# Antibody contacts on a RelE/StbE family toxin

A site built from helices and strands poses two chemical problems: its nonpolar side chains need covering, while its charges and backbone groups need partners to replace the water they lose. Here the site belongs to a bacterial RelE/StbE family mRNA interferase toxin from a type II toxin-antitoxin system, and the binder is an antibody Fv. All structures and binding outcomes below are computed, not measured.

Target: MEMLQLIDRKAQDILADPYRFKPLRKPLQNKRRVHVGGSFVLIYEINEKEKIVTLVDFDHHDNIYQI

Starting Fv: VH: QVQLVQSGAEVKKPGSSVKVSCKASGYTFTDYATHWVRQAPGQGLEWIGWILLGYDMIEYNEKFKGKATITADESTNTAYMELSSLRSEDTAVYYCARGRGSRNLAYWGQGTLVTVSS VL: DIQMTQSPSTLSASVGDRVTITCRSSQSKGGWRIVGLPEWYQQKPGKAPKLLIYKASTLQSGVPARFSGSGSGTEFTLTISSLQPDDFATYYCFQGNLYTATFGQGTKVEVK

Backbone model:
Amino acid sequence: MEMLQLIDRKAQDILADPYRFKPLRKPLQNKRRVHVGGSFVLIYEINEKEKIVTLVDFDHHDNIYQI
Amino acid sequence: QVQLVQSGAEVKKPGSSVKVSCKASGYTFTDYATHWVRQAPGQGLEWIGWILLGYDMIEYNEKFKGKATITADESTNTAYMELSSLRSEDTAVYYCARGRGSRNLAYWGQGTLVTVSS
Amino acid sequence: DIQMTQSPSTLSASVGDRVTITCRSSQSKGGWRIVGLPEWYQQKPGKAPKLLIYKASTLQSGVPARFSGSGSGTEFTLTISSLQPDDFATYYCFQGNLYTATFGQGTKVEVK
Repeated sequence: MEMLQLIDRKAQDILADPYRFKPLRKPLQNKRRVHVGGSFVLIYEINEKEKIVTLVDFDHHDNIYQI
Repeated sequence: QVQLVQSGAEVKKPGSSVKVSCKASGYTFTDYATHWVRQAPGQGLEWIGWILLGYDMIEYNEKFKGKATITADESTNTAYMELSSLRSEDTAVYYCARGRGSRNLAYWGQGTLVTVSS
Repeated sequence: DIQMTQSPSTLSASVGDRVTITCRSSQSKGGWRIVGLPEWYQQKPGKAPKLLIYKASTLQSGVPARFSGSGSGTEFTLTISSLQPDDFATYYCFQGNLYTATFGQGTKVEVK
């Protein structure tokens, strides 16, 4: 329940302004990283033309470090 | 290694309910999602929903809200899917699968045939 | 609210053929929406589906290099560069978002 609420808040933030969160360092600058709670990380890309946010990864931060 | 073992086939009458189990082993059950997917005879795959206990996440395909109830028991590493108000159209093989959140269904159970007939 | 349209529904092919299967997901009516990267699954009669490709183009362990995935946004393809006897099966695309997911209706690849 709590995690779903945190995910939902971040999703709304992204949908309101996909550029709100900083891009990753080169060469991954087309991707953005946002923390969800203390333990999860969302990585996404923006397609302005189609107005979609593509979820590249969403996982526990221990599993994301490989990106 | 990672294994998902489902309960056996069921024959049910219309209007009744059924509860299918999926026992997981070989991984930390609360870290991965358990998905449920069905396949009616001669038909394609239908995604039903998923549960991830470690983060209190349960989600359903809109089609199955009010029809399916997904639960899990951490103490036995077992996920469950219950279908209510069974109809003949619910006759299908029901699979469980392990995912990373809502994706990456790399490990599947053997399937459970549920037959709904008078 | 993801809808998936997969084409073709059935495909007749011979060993050695290049096979391409396409999936298209529904467009937004307006504003931004969130989608996941597509995945591809193979299923043979009487067996559970097998994950082939995740994150649009990453091969699952043990999947032959003749399989490839591509695409972005709402249109995705699975390509088998040189069809082998083991590849006659039904293929499903799969896409989700943060909460839910959907399979395409499937493409049966059968002997010509």

HC and LC mark the antibody's heavy and light chains, each numbered sequentially; residues without a chain label belong to the target. Each trial is compared with the reference, the best design up to that point.

## CDR-L1 along the target strand

Trial 1 combines LC V35F and LC L37R. LC Val35 forms backbone hydrogen bonds with Val53 and Leu55, and LC Leu37 rests against Thr54 and Val56. The pair is disfavored by the calculation. Those contacts survive, while the phenylalanine reaches Ile52 and the arginine bonds to the Val56 backbone, so the contacts do not explain the result.

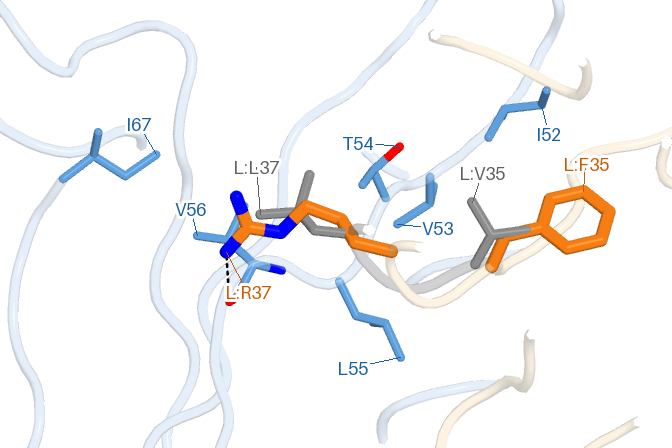
LC V35F and L37R beside target residues Ile52 to Val56, with old side chains gray, new ones orange and target residues blue. Each close-up shows one of several predicted models, with close polar atoms joined by dashes; a bond that most other predictions lack is treated as absent in the text.

Trial 2 shortens the same strand-pairing valine with LC V35A. The mutation is predicted to be neutral. Alanine retains both backbone partners, suggesting that the main chain does most of the work here.

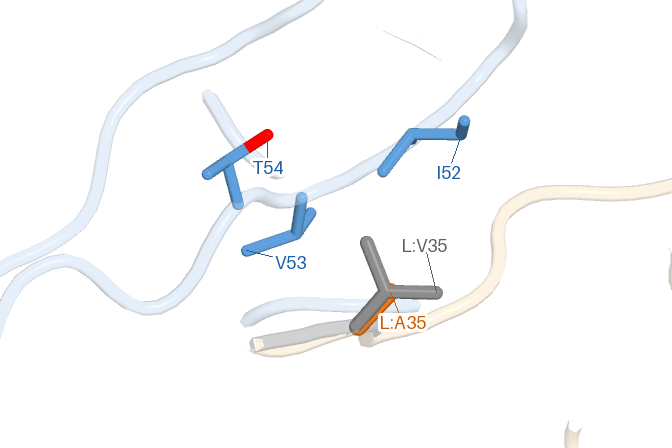
LC V35A with Ile52, Val53 and Thr54.

Trial 3 pairs HC D56E with LC I34D. HC Asp56 has a backbone bond to Met1, and LC Ile34 sits among Ala11, Leu15, Val53 and Leu55. This design is predicted to bind much more weakly. The pose moves, the glutamate only grazes Met1, and the new aspartate keeps just Leu15 and Leu55. A carboxylate among nonpolar groups is probably costly, though the HC mutation may contribute.

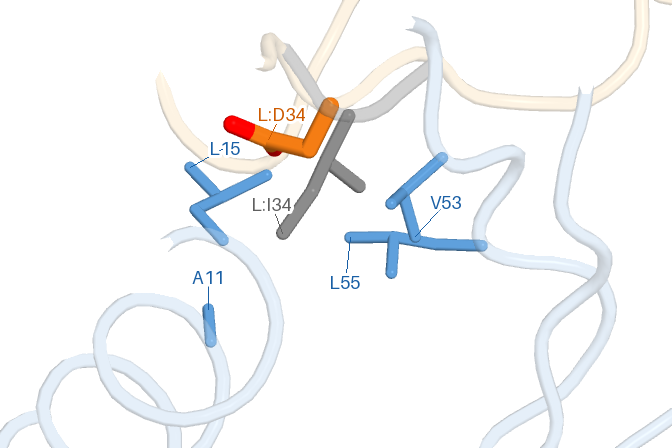
LC I34D with Ala11, Leu15, Val53 and Leu55.

In trial 4, LC R33N replaces an arginine that lies against Ile52 and pairs through its backbone with Lys51 and Val53. Predicted binding is essentially unchanged. Asparagine loses Ile52 but keeps the pairing, so the long, charged side chain appears dispensable.

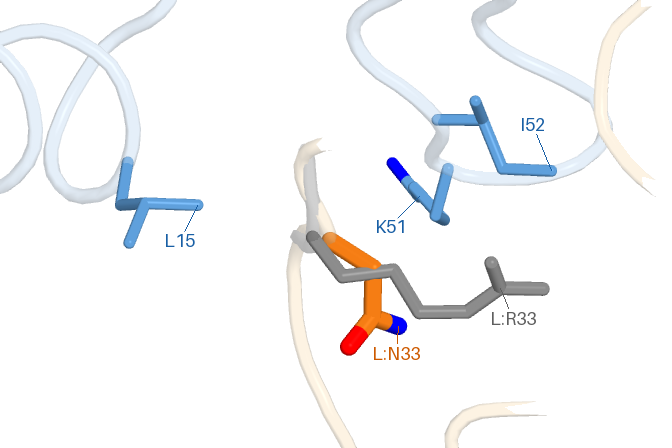
LC R33N with Leu15, Lys51 and Ile52.

Trial 5 makes LC G31I, at a glycine that brushes Lys51, and LC I34T, at the isoleucine in the nonpolar cluster. The calculation disfavors the combination. LC Ile31 gains nothing, LC Thr34 misses Ala11, and LC Trp32 loses Leu15, although the HC picks up contacts near the target's C terminus. A smaller, more polar residue may fill the cluster poorly, but neither mutation is isolated.

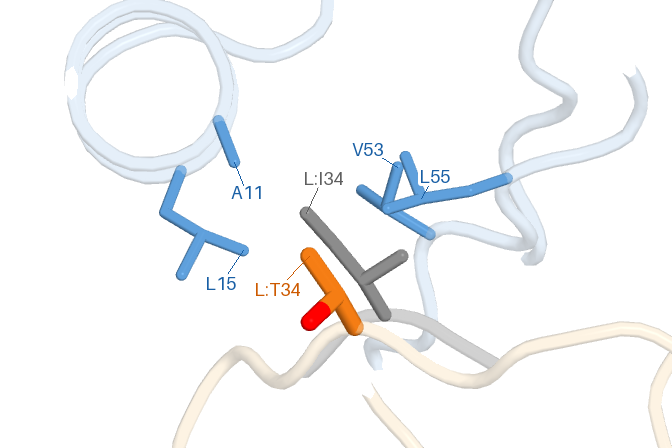
LC I34T with Ala11, Leu15, Val53 and Leu55.

## The N-terminal helix and the strand

Trial 6 introduces HC I58T and HC E59Y, where both original residues have only marginal contact with Leu4. Together they are predicted to be neutral. The tyrosine settles against Leu4 and the threonine has no lasting contact. Elsewhere, HC Tyr55 loses Phe40 and LC Tyr99 loses Ile7, perhaps offsetting any gain.

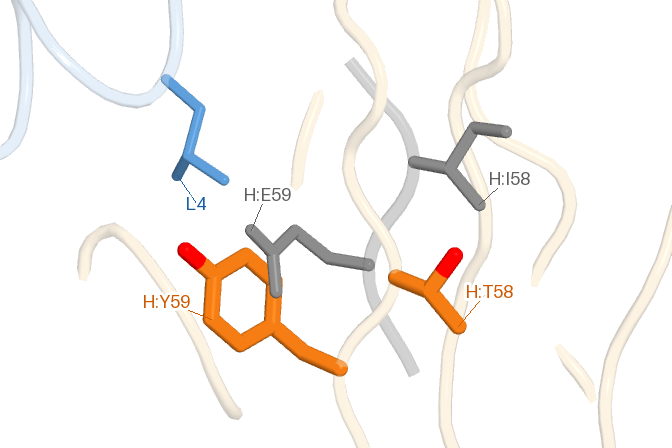
HC I58T and E59Y near Leu4.

Trial 7 applies LC G31N and LC R33G to the glycine near Lys51 and the arginine on Ile52. Weaker binding is predicted. LC Asn31 still hardly reaches Lys51, and LC Gly33 preserves the backbone bonds, but the pose shifts. Glycine at LC 33 may loosen the strand, or LC 31 may need its glycine, since both designs that replace it fare worse.

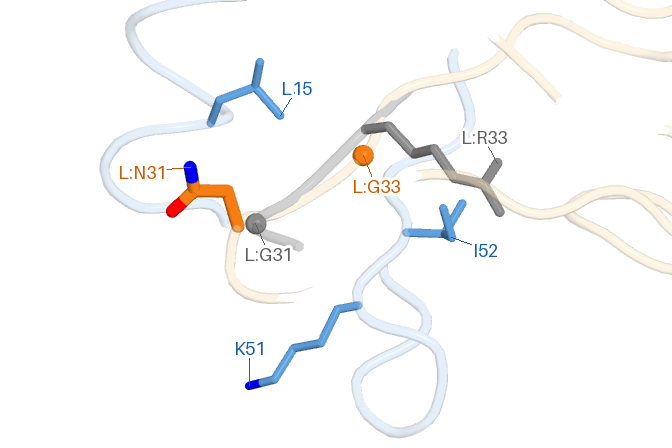
LC G31N and R33G with Leu15, Lys51 and Ile52.

Trial 8 joins HC M57L, at a methionine touching Leu4 and Ile7, with LC R33E, which reverses the arginine's charge. The calculation shows no clear preference. In a shifted pose, the leucine keeps only Leu4, the glutamate keeps only its backbone bonds, and the HC gains Ile64 and Tyr65. Positive charge again seems unnecessary at LC 33.

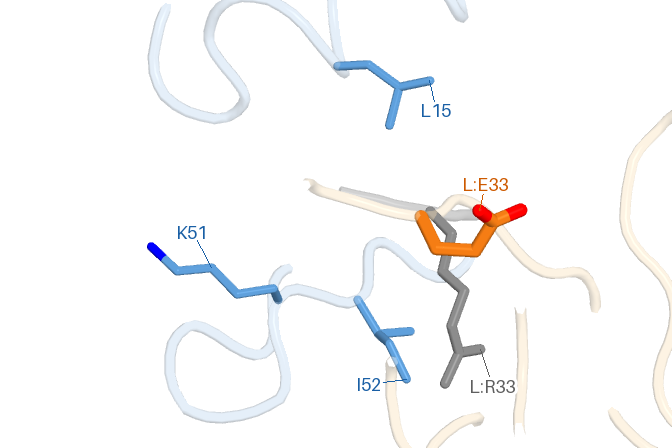
LC R33E with Leu15, Lys51 and Ile52.

Trial 9 tests LC V35M, at the strand-pairing valine, with LC L98T, at a leucine contacting Ile7, Leu42 and Leu55. The pair is predicted to be deleterious. Methionine adds Ile52, while threonine retains only Ile7. Uncovering the two target leucines is a plausible cause, although bulk at LC 35 could also matter.

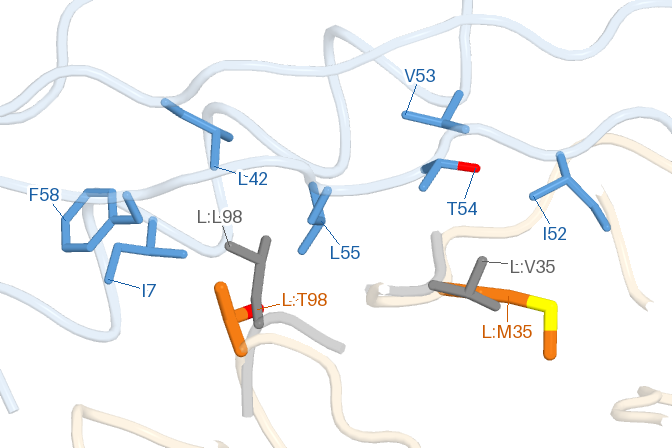
LC V35M and L98T with Ile7, Leu42, Ile52, Leu55 and Phe58.

## CDR-L1 and CDR-H3 on the helix and sheet

Trial 10 makes LC I34W alone, replacing the isoleucine among Ala11, Leu15, Val53 and Leu55. It is predicted to bind more tightly and becomes the reference. Tryptophan keeps those partners, extends to Ile14, Leu42, Tyr44 and Thr54, and hydrogen-bonds to the Ala11 backbone. The indole apparently fills a pocket between helix and sheet that isoleucine only partly occupies, and its NH offers a donor suited to a backbone carbonyl.

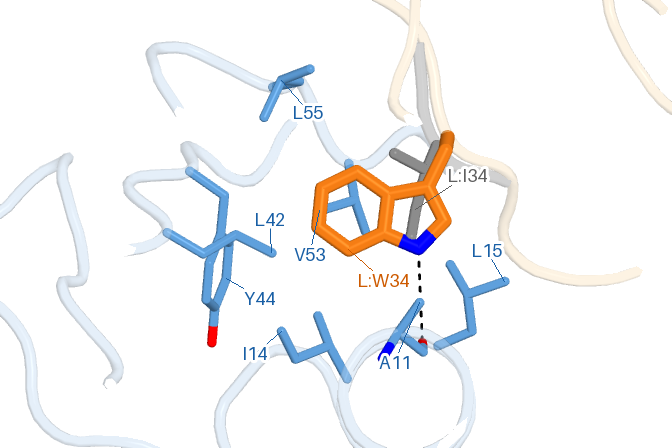
LC I34W with Ala11, Ile14, Leu15, Leu42, Tyr44, Val53 and Leu55.

Trial 11 combines HC D56G and HC G101L. In this reference the aspartate just skims Glu2, and the glycine has no consistent partner. The calculation favors the pair, and both are carried forward. HC Leu101 lies against Phe40, Phe58 and Asp59, while HC Gly56 makes no stable contact. Covering the aromatic rings is the likelier source of the gain, but removing an acid near Glu2 could also help.

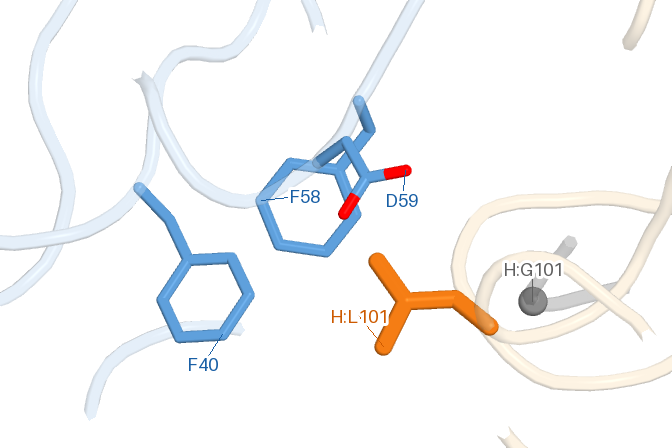
HC G101L with Phe40, Phe58 and Asp59.

In trial 12, LC W34E replaces the tryptophan that spans the pocket and bonds to Ala11. The mutation is predicted to be deleterious. Glutamate touches only Leu15 and Leu55, and the hydrogen bond disappears. As with aspartate, the likely penalty is a poorly filled nonpolar pocket holding an unpaired charge.

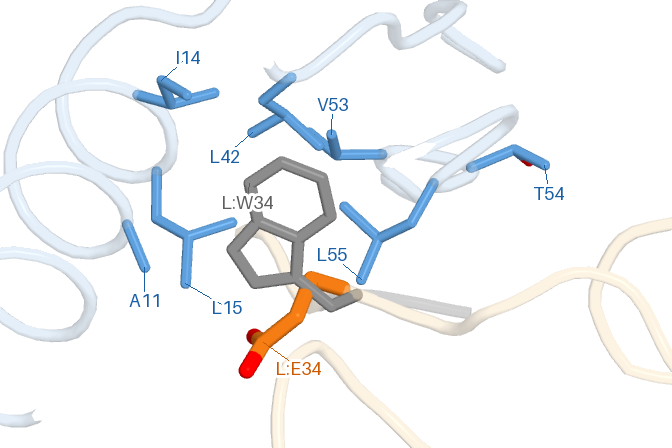
LC W34E with Ala11, Ile14, Leu15, Leu42, Val53 and Leu55.

Trial 13 brings together HC R100Y and LC V35Y. The arginine forms salt bridges with Asp57 and Asp59, and the valine now touches Ile52 besides pairing with the strand. The design is predicted to bind more weakly. LC Tyr35 keeps the valine's contacts, whereas HC Tyr100 finds no regular partner. The lost salt bridges probably matter, though a large residue at LC 35 once more accompanies the decline.

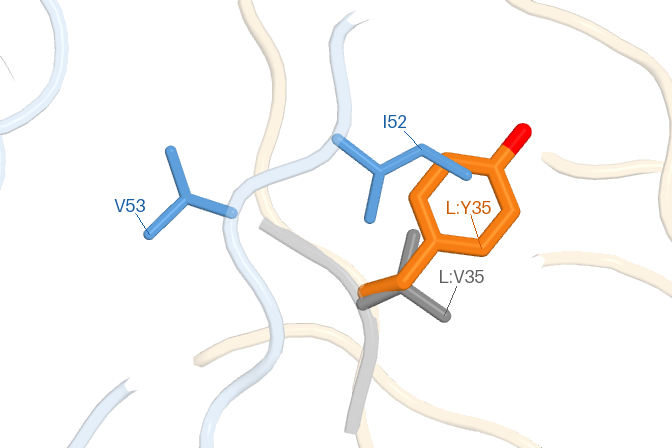
LC V35Y with Ile52 and Val53.

## CDR-L3 on the N-terminal helix

Trial 14 couples LC R33K, at the strand-pairing arginine on Ile52, with LC Y99L, at a tyrosine that touches Ile7 and hydrogen-bonds to Asp8. The pair is predicted to be beneficial and becomes the reference. Lysine keeps only the backbone bonds, while leucine gives up Asp8 and contacts Leu4 and Ile7. Given the tolerance of LC 33, a better nonpolar fit to the helix is the likelier explanation, though it is not tested alone.

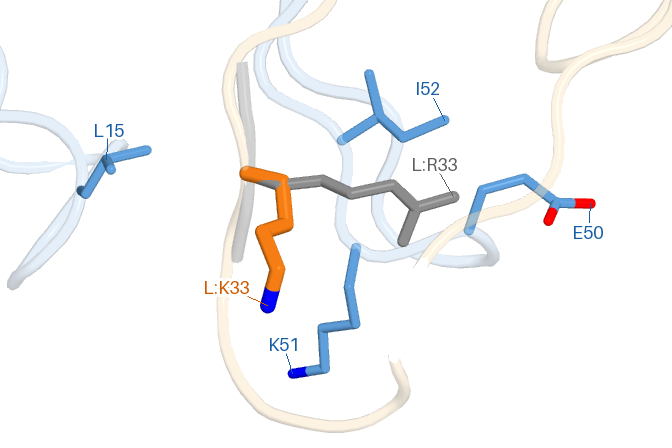
LC R33K with Leu15, Glu50, Lys51 and Ile52.

Trial 15 exchanges that leucine on Leu4 and Ile7 through LC L99M. The predicted effect is neutral, so leucine stays. Methionine covers the same residues and also touches Asp8, suggesting that either aliphatic side chain serves.

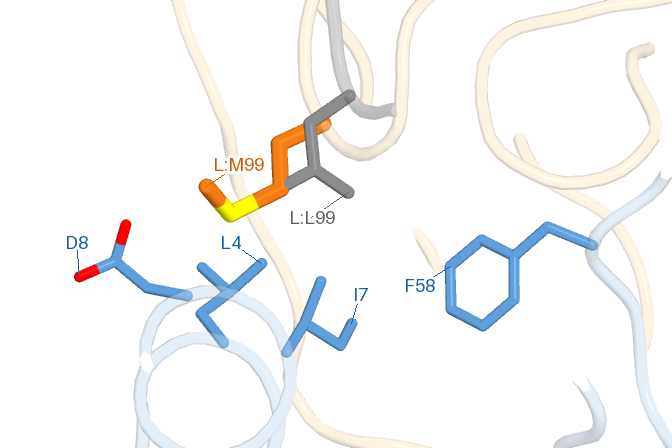
LC L99M with Leu4, Ile7, Asp8 and Phe58.

## What the target wants

The best design is that of trial 14, carrying HC D56G and G101L with LC R33K, I34W and Y99L. The calculation strongly favors it over the starting Fv and models its interface with confidence.

Final Fv: VH: QVQLVQSGAEVKKPGSSVKVSCKASGYTFTDYATHWVRQAPGQGLEWIGWILLGYGMIEYNEKFKGKATITADESTNTAYMELSSLRSEDTAVYYCARGRLSRNLAYWGQGTLVTVSS VL: DIQMTQSPSTLSASVGDRVTITCRSSQSKGGWKWVGLPEWYQQKPGKAPKLLIYKASTLQSGVPARFSGSGSGTEFTLTISSLQPDDFATYYCFQGNLLTATFGQGTKVEVK

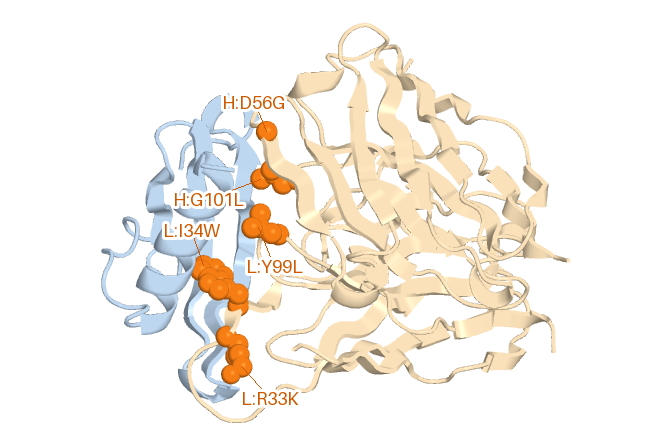
The whole final complex, with the target pale blue, the binder pale orange and side chains that differ from the start as orange spheres.

The predictions favor a CDR-L1 whose backbone pairs with Lys51, Val53 and Leu55 through LC 33 and 35, with tryptophan at LC 34 filling the adjacent pocket. LC 33 accepts varied polar side chains, and valine or alanine suffices at LC 35. With less certainty, because the evidence comes from paired mutations, they favor leucine at HC 101 against Phe40 and Phe58, leucine at LC 98 against Leu42 and Leu55, leucine or methionine at LC 99 against Leu4 and Ile7, and arginine at HC 100 facing Asp57 and Asp59. LC Trp32, HC Tyr55 and LC Lys55 also contribute modelled contacts but are never varied.

The clearest thing to avoid is an acidic residue at LC 34. Threonine at LC 34 or 98, bulk at LC 35, arginine at LC 37, glycine at LC 33 and replacement of LC Gly31 appear only in disfavored pairs, so each calls for caution.